# A nanobody against a carboxypeptidase regulatory-like domain

The target is a carboxypeptidase regulatory-like domain-containing protein from Candidatus Kaiserbacteria, possibly a single domain of it: MSPIRYKPLLLPRLVKIGAISTALLLSVWYVGFQARFIIEGPRVVLSPEPAVVYKDRVVTLNGTATNITALSINGRPIATDPEGNFSEPVVLENGYTIMSIDARDRYGRAVHIERPLVFMPDDSSATGELSLSK

The starting nanobody (VHH) is: QVQLVESGGGSVQAGGSLRLSCAASGSIYSIVAMGWYRQAPGKQRELVAAILSSGSTNYADFVKGRFTISRDNAKNTVYLQMNSLKPEDTAVYYCKATIRLRPDDRHGYDYWGQGTQVTVSS

The two are predicted to dock like this:
């Protein structure tokens, strides 16, 4: 008389439980990942900090902007790379300019940064072009 | 609305001194920056000096320590003390101010004075 061997029907259940558990973990991870944008406000950091005085007409502003849907410099929209980095050339007028950086997140929260920039061209450079020194 | 009124211009001998004043009047919440520009006949307008809300001052290279910009926040007035004047300083001097009108303004508005003539004779 052969021993009765029966295999529990746990293998389809284990696959089903494993699939459901994986789906739940991915759902929790997705919700948690998305919720960080709700908890964290928009953030803009200039790096490096711009100088106050320039001898060059064109100044490049560098920094990072995270958790944003809109970013602008003096009202002009600018873009970031996928990591949130931006590098934007700004043309200065002779004299002082107040640079304004504005950013918003998808919930309408905003950050505003102002930096004064002063452009004073060299006496020998009437066109505002860089002088070659050497 | 906002008006800039310049005063203190005139004629002076070389080596003399003048003090320019620029008073901002009207409904003003805050002044972001004030400064002086000049325009000589046949030349482009150029910055002479600026004073920022931080108190930081900036001078054009041709000033060479002869001019001093200052501000009286209580009167919304900027001053330019001009010493050791030279004939090449002869120009119309303009006041520029960047002013916020309301507490919720994101940026200031630029205002210009009408200009005051400075004439330096040799």
């Amino acid at each position: 008389m052969s021993p009765i061997r029966y295999k529990p029907l746990l293998l389809p259940r284990l696959v089903k439980i494993g699939a459901i558990s994986t789906a739940l973990l991915l759902s929790v991870w997705y919700v948690g990942f998305q919720a960080r944008f709700i908890i964290e406000g928009p953030r803009v950091v200039l790096s490096p900090e711009p100088a106050v005085v320039y001898k060059d007409r064109v100044v490049t502003l560098n920094g990072t902007a995270t958790n944003i849907t809109a970013l602008s410099i003096n009202g002009r929209p600018i873009a970031t790379d996928p990591e949130g980095n931006f590098s934007e050339p700004v043309v200065l007028e002779n004299g002082y300019t107040i640079m304004s950086i504005d950013a918003r997140d998808r919930y309408g929260r905003a950050v505003h940064i102002e930096r004064p920039l002063v452009f004073m061209p060299d006496d020998s450079s009437a066109t505002g072009e860089l002088s070659l020194s050497k | 609305q906002v008006q800039l009124v310049e005063s203190g211009g005139g004629s002076v001998q070389a080596g003399g001194s003048l003090r320019l004043s620029c008073a901002a009047s009207g409904s003003i919440y805050s002044i972001v920056a004030m400064g002086w520009y000049r325009q000589a006949p046949g030349k482009q307008r150029e910055l002479v000096a600026a004073i920022l809300s931080s108190g930081s001052t900036n001078y054009a290279d041709f000033v060479k320590g002869r001019f001093t910009i200052s501000r009286d926040n209580a009167k919304n007035t900027v001053y330019l003390q001009m010493n050791s004047l030279k004939p090449e300083d002869t120009a119309v001097y303009y006041c520029k101010a960047t002013i916020r009108l309301r507490p919720d303004d994101r940026h200031g508005y630029d205002y210009w004075g009408q200009g005051t003539q400075v004439t330096v004779s040799s």

The site consists mainly of target strands carrying Y96, I98, H112, E114, P116 and V118, with loop residues G95 and M120 alongside. In the starting model, target Y96 touches binder A33, A50, K96 and T98, and its backbone hydrogen-bonds to framework Y37. Binder L47 lies against target G95 and M120, CDR2 covers target P116 and V118, and CDR3 reaches target H112 and E114.

All structures and binding outcomes here are computational predictions, not measurements. Residues are numbered sequentially along each chain, not by an antibody scheme. Each variant is built on and compared with the reference, the best design up to that point, which is initially the starting nanobody.

## CDR1 and CDR3 along the target strands

A33→S is disfavored by the calculation. This CDR1 alanine rests against target Y96 and hydrogen-bonds to it through its own backbone, whereas the serine variant has no reliable docked position. Serine could make the same backbone bond, so the likelier problem is the extra hydroxyl, which may be crowded or lack a partner beside the ring.

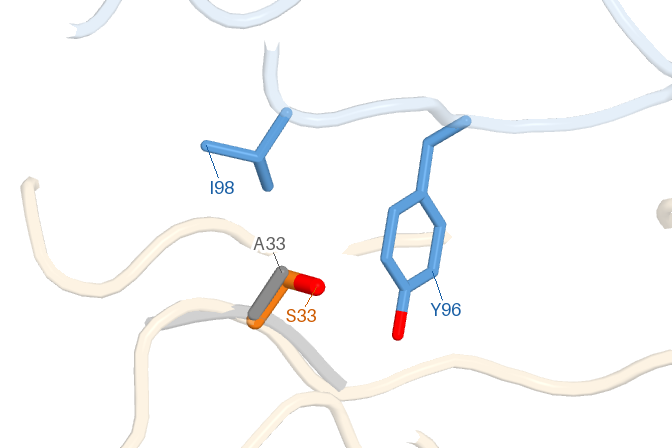
A33→S near target Y96 and I98, overlaid on the reference pose, with the old side chain gray, the new one orange and target residues blue. Dashes in these pictures mark polar contacts in a single prediction; some don't hold up in repeat predictions, and the text doesn't count them.

T98→V + R106→G is expected to reduce affinity. In CDR3, T98 hydrogen-bonds to target Y96, while R106 makes a backbone hydrogen bond to target H112 and brings its positive charge near target R104. The variant cannot be placed with confidence. Valine removes a hydroxyl and glycine may loosen the loop, but this pair alone cannot apportion the loss.

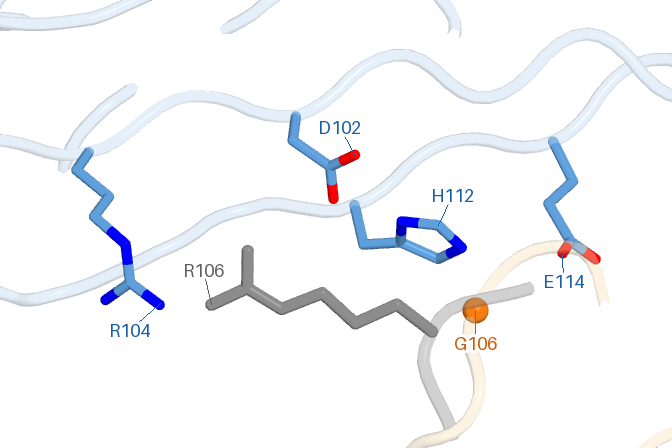
R106→G overlaid on the reference pose, near target D102, R104, H112 and E114.

V32→W + R106→N leaves predicted affinity about where it was. The CDR1 valine touches target I98; tryptophan also reaches target S100, H112 and E114, hydrogen-bonding to the glutamate. Binder N106 directs its backbone hydrogen bond to target S100 instead of H112. Meanwhile, binder N58 loses target V118 and binder R100 loses its salt bridge to target E114, so gains and losses may cancel. Neither replacement is kept.

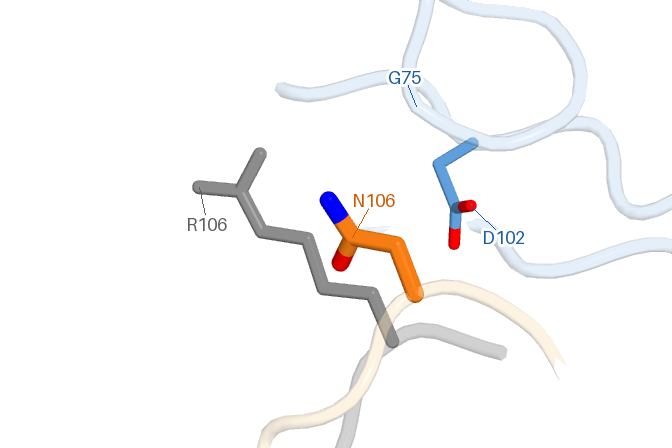
R106→N near target G75 and D102, with the old binder overlaid on the new pose.

G35→W is computed to be unfavorable. The glycine, at the end of CDR1, only grazes target Y96, and with tryptophan no dependable complex emerges. The large indole probably fills space that the target tyrosine needs.

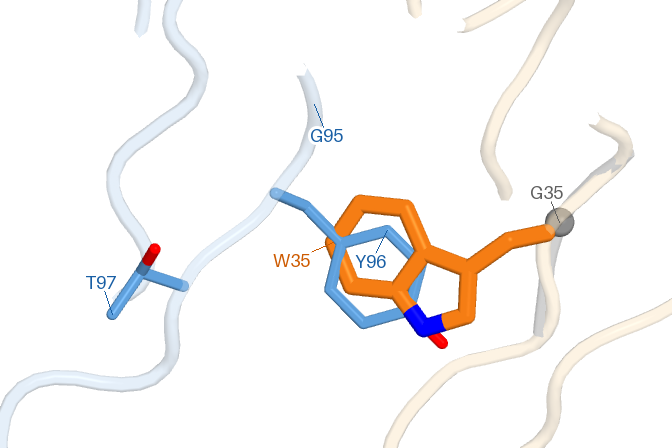
G35→W overlaid on the reference pose, beside target G95, Y96 and T97.

## CDR2 and the CDR3 loop

The calculation disfavors N58→R + R100→Y. In the reference, CDR2 N58 sits against target V118 and CDR3 R100 pairs with target E114; the variant's placement is uncertain. Arginine brings a charge to a hydrophobic patch, and tyrosine cannot form the salt bridge, so either could be responsible.

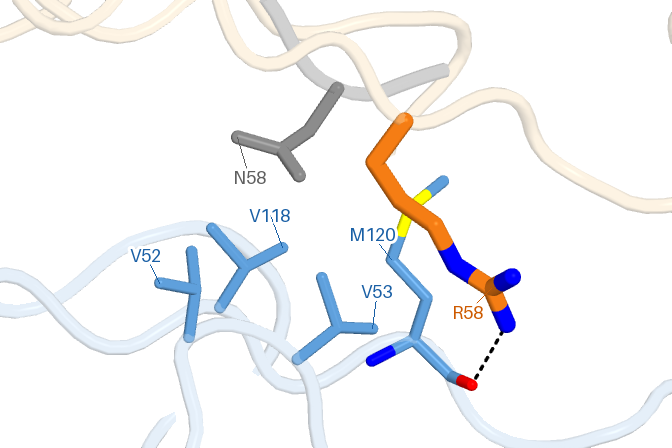
N58→R beside target V52, V53, V118 and M120.

Y59→W + R106→Y is computed to be roughly neutral, and the reference stays. Either aromatic at CDR2 position 59 merely brushes target M120. Binder Y106 keeps the backbone hydrogen bond to target H112, lies against target A110 and H112, and removes the charge near target R104. Those apparently helpful changes bring no net predicted gain, and the contacts do not show why.

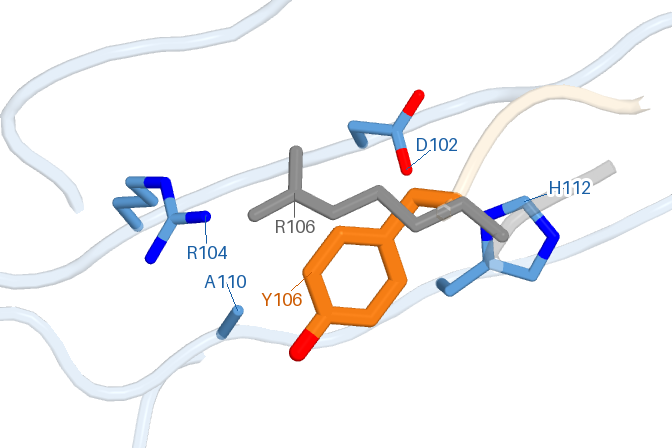
R106→Y among target D102, R104, A110 and H112.

## The base and tip of CDR3

K96→F + R100→H is expected to lower affinity. Binder K96, at the base of CDR3, lies against target Y96 and makes a backbone hydrogen bond to it. Phenylalanine exchanges that flexible, charged chain for a rigid ring, while histidine, usually uncharged, is a poor substitute for the arginine that pairs with target E114. No convincing pose is found, and the two effects cannot be separated here.

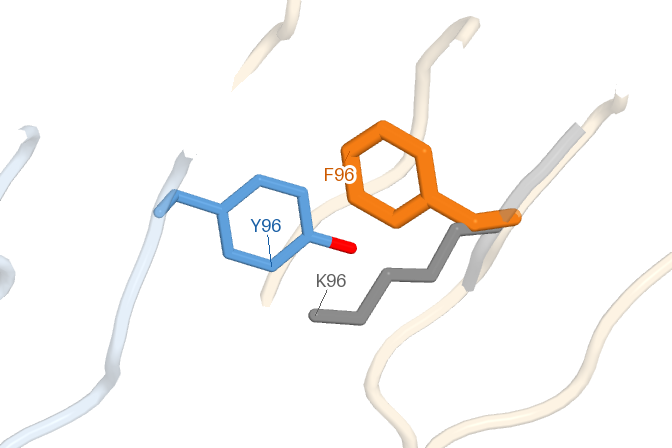
K96→F overlaid on the reference pose, next to target Y96.

K96→I is also disfavored by the calculation. The lysine's contacts with target Y96 give way to a poorly defined complex. Hydrophobic bulk seems insufficient here: the position may need lysine's long, unbranched chain, its amino group or both.

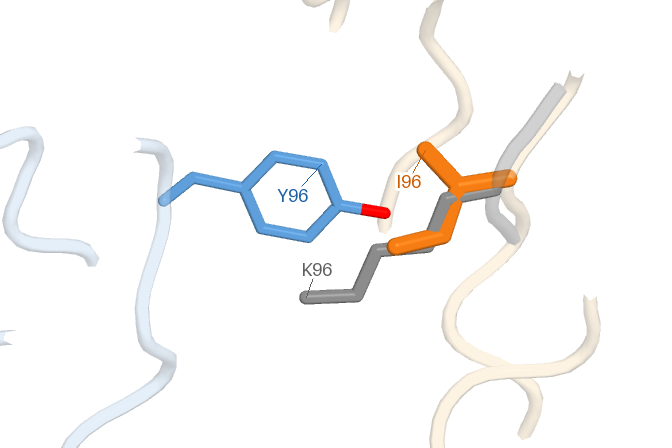
K96→I overlaid on the reference pose, next to target Y96.

D104→Y makes little difference to computed affinity and is not retained. Neither aspartate nor tyrosine at this CDR3 position holds a steady contact with the target, which probably explains the indifference. Nearby binder R106 loses its backbone hydrogen bond to target H112, with no evident net cost.

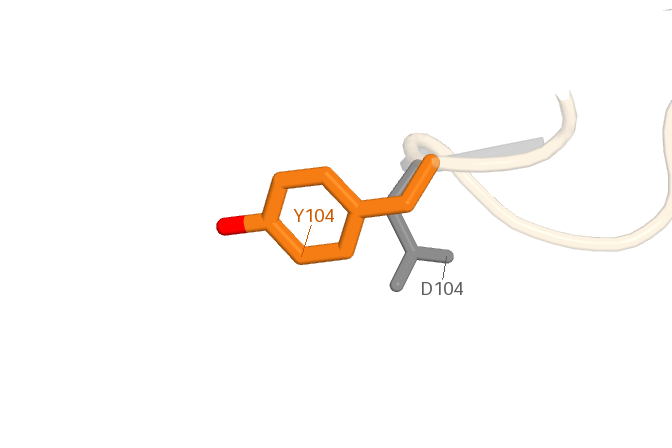
D104→Y with the old binder overlaid on the new pose and no target residue close enough to draw.

On its own, T98→V is computed to be unfavorable. The threonine hydrogen-bonds to target Y96, and the valine variant fails to settle into a reliable pose. Since valine has nearly the same shape, the result suggests a preference for a polar side chain at this position. This replacement could also have been enough to account for the earlier result with R106→G.

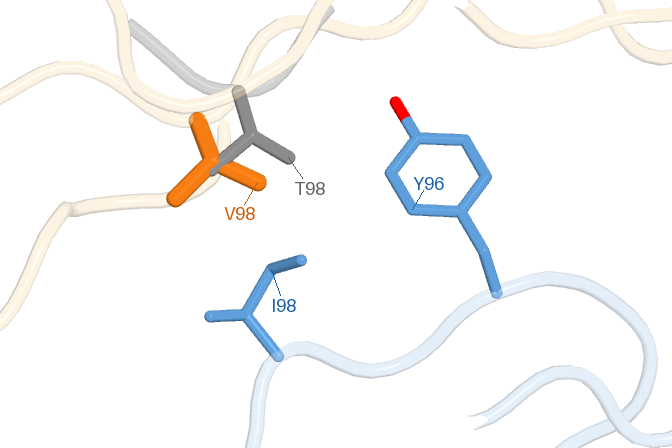
T98→V beside target Y96 and I98.

R106→P is expected to enhance affinity and becomes part of the reference. Proline preserves the backbone hydrogen bond to target H112, adds ring contact with that histidine and removes the positive charge near target R104. Binder T98 also gains contact with target I98. Asparagine and tyrosine removed the charge without a net gain, although each came with another replacement, so proline's advantage may lie in holding the loop in a suitable shape.

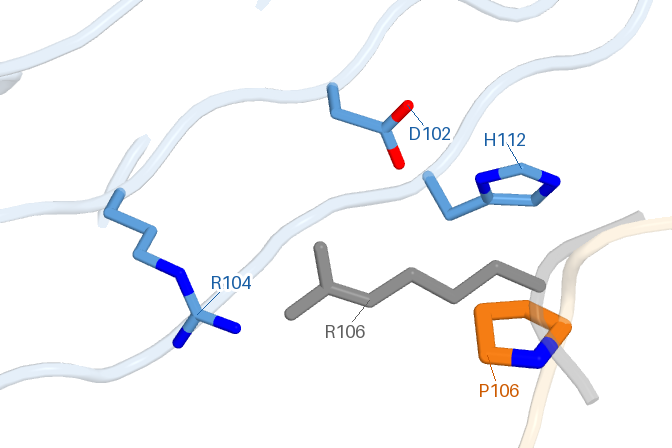
R106→P near target D102, R104 and H112.

## CDR1 and CDR2 across the binding face

A50→G is strongly disfavored by the calculation. The CDR2 alanine rests against target Y96, and without its methyl group the complex is no longer well defined. Glycine probably leaves a gap beside the ring and may also destabilize the binder's own strand.

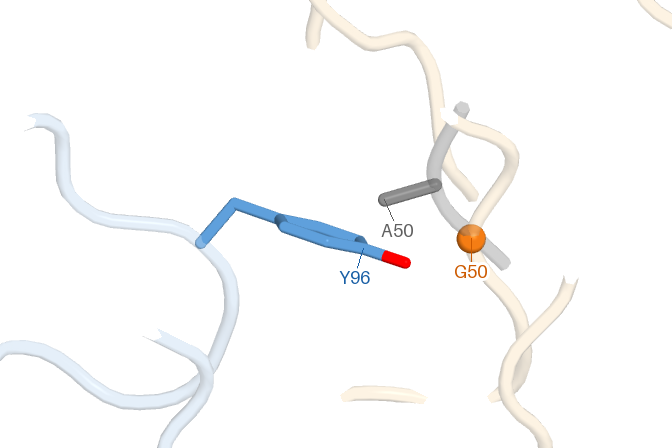
A50→G beside target Y96.

V32→K + N58→I is expected to enhance affinity greatly, and both replacements enter the reference. Binder position 32 trades its contact with target I98 for packing and a salt bridge with target E114, while binder R100 gives up its bridge to that glutamate. Binder N58, which in the outgoing reference only skims target V52, V53 and V118, becomes an isoleucine seated against target V118 and M120.

Elsewhere, binder H107 gains contact with target D102, and binder D61 no longer lies close to the like-charged target D123. Lysine beside an acid and isoleucine on a hydrophobic patch both make chemical sense, but neither is tested alone, so the credit belongs to the pair.

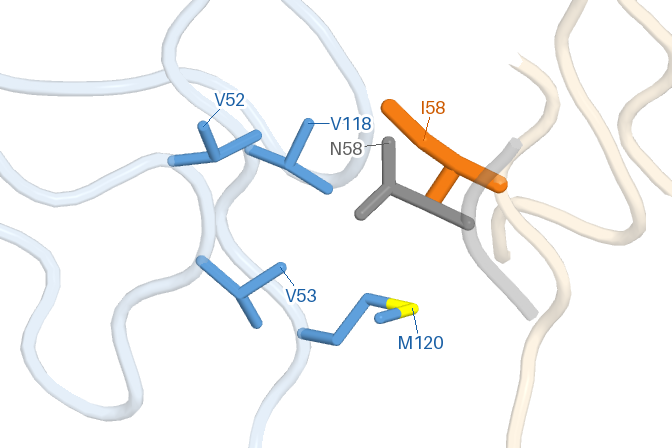
N58→I beside target V52, V53, V118 and M120.

## The base of CDR3 against target Y96 and I98

K96→F, now by itself, is computed to be highly unfavorable. In this reference, the lysine lies along target Y96, makes a hydrogen bond through its own backbone and also donates one to the tyrosine's backbone. The phenylalanine variant has no trustworthy pose. An aromatic ring might seem a natural partner for tyrosine, but it cannot supply the side-chain hydrogen bond and may not fit.

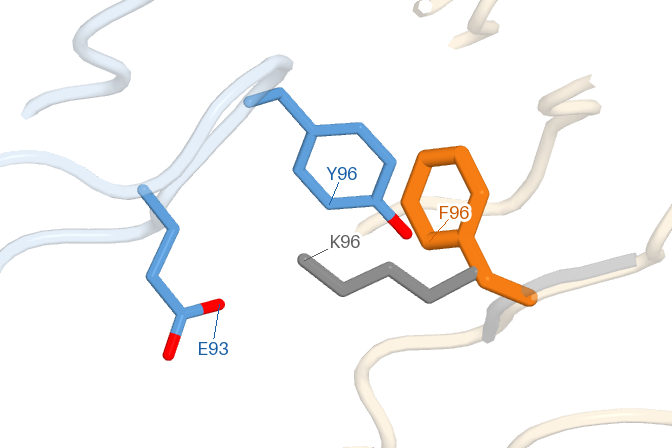
K96→F overlaid on the reference pose, near target E93 and Y96.

K96→G is expected to reduce affinity sharply. Glycine removes both the chain that lies against target Y96 and the amino group that reaches its backbone, and the docking becomes uncertain. Crowding therefore seems unlikely to be the whole explanation at this position; the lysine appears to contribute something of its own.

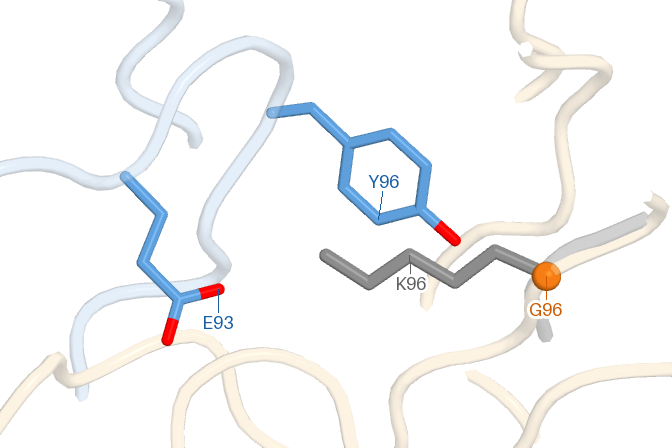
K96→G overlaid on the reference pose, near target E93 and Y96.

The calculation favors T98→N, which is carried into the reference. Threonine hydrogen-bonds to target Y96 and touches target I98, whereas asparagine keeps only the I98 contact. The contacts do not explain the gain, but they show that this hydrogen bond is dispensable in the current background. Taken with the valine result, this suggests that polarity matters more than that particular bond.

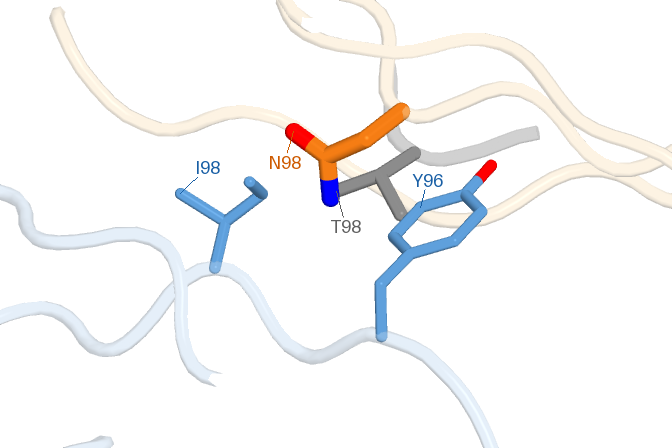
T98→N beside target Y96 and I98.

K96→I is strongly disfavored by the calculation in this background. The lysine still packs and hydrogen-bonds with target Y96 in the reference, and isoleucine again yields no credible complex. The replacements adopted elsewhere do not seem to relieve the need for a long side chain with a polar tip.

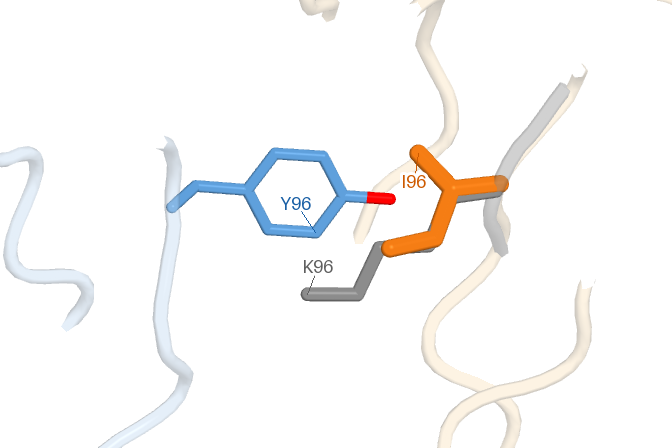
K96→I overlaid on the reference pose, next to target Y96.

## What the target wants from a binder

The best design carries V32→K + N58→I + T98→N + R106→P. It has a confidently modelled interface and is predicted to bind far better than the starting nanobody.

Its sequence is: QVQLVESGGGSVQAGGSLRLSCAASGSIYSIKAMGWYRQAPGKQRELVAAILSSGSTIYADFVKGRFTISRDNAKNTVYLQMNSLKPEDTAVYYCKANIRLRPDDPHGYDYWGQGTQVTVSS

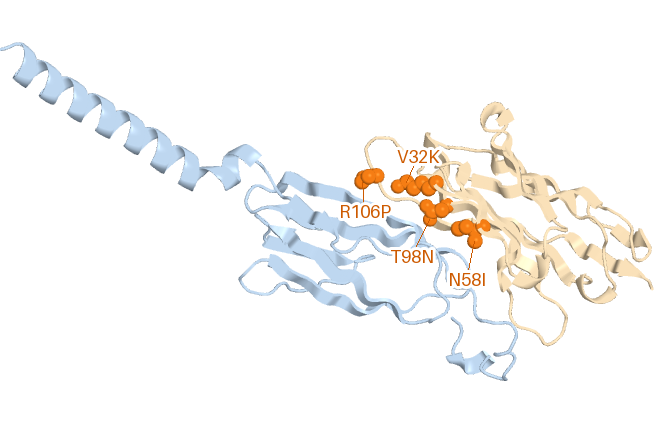
The final complex, with the target pale blue, the binder pale orange and the side chains that differ from the start shown as orange spheres.

The predictions favor a close fit around target Y96, with alanine at binder positions 33 and 50, glycine at 35 and lysine at 96. They disfavor serine at 33, glycine at 50, tryptophan at 35, and phenylalanine, isoleucine or glycine at 96. Binder Y37 and L47 complete this surround, L52 covers target P116, and Q44 reaches target E129 and L130 in the final model, although none of these four is varied.

Farther out, the calculation favors the combination of a positive side chain at binder position 32, facing target E114, and a hydrophobic one at 58, covering target V118 and M120. In CDR3 it prefers polar asparagine at 98, beside target I98, and disfavors valine there. Proline is the favored residue at 106, against target H112, with neighboring binder H107 contacting target D102 and H112. Larger aromatics at binder positions 59 and 104, which make little or no contact with the target, offer no predicted benefit in the variants tried.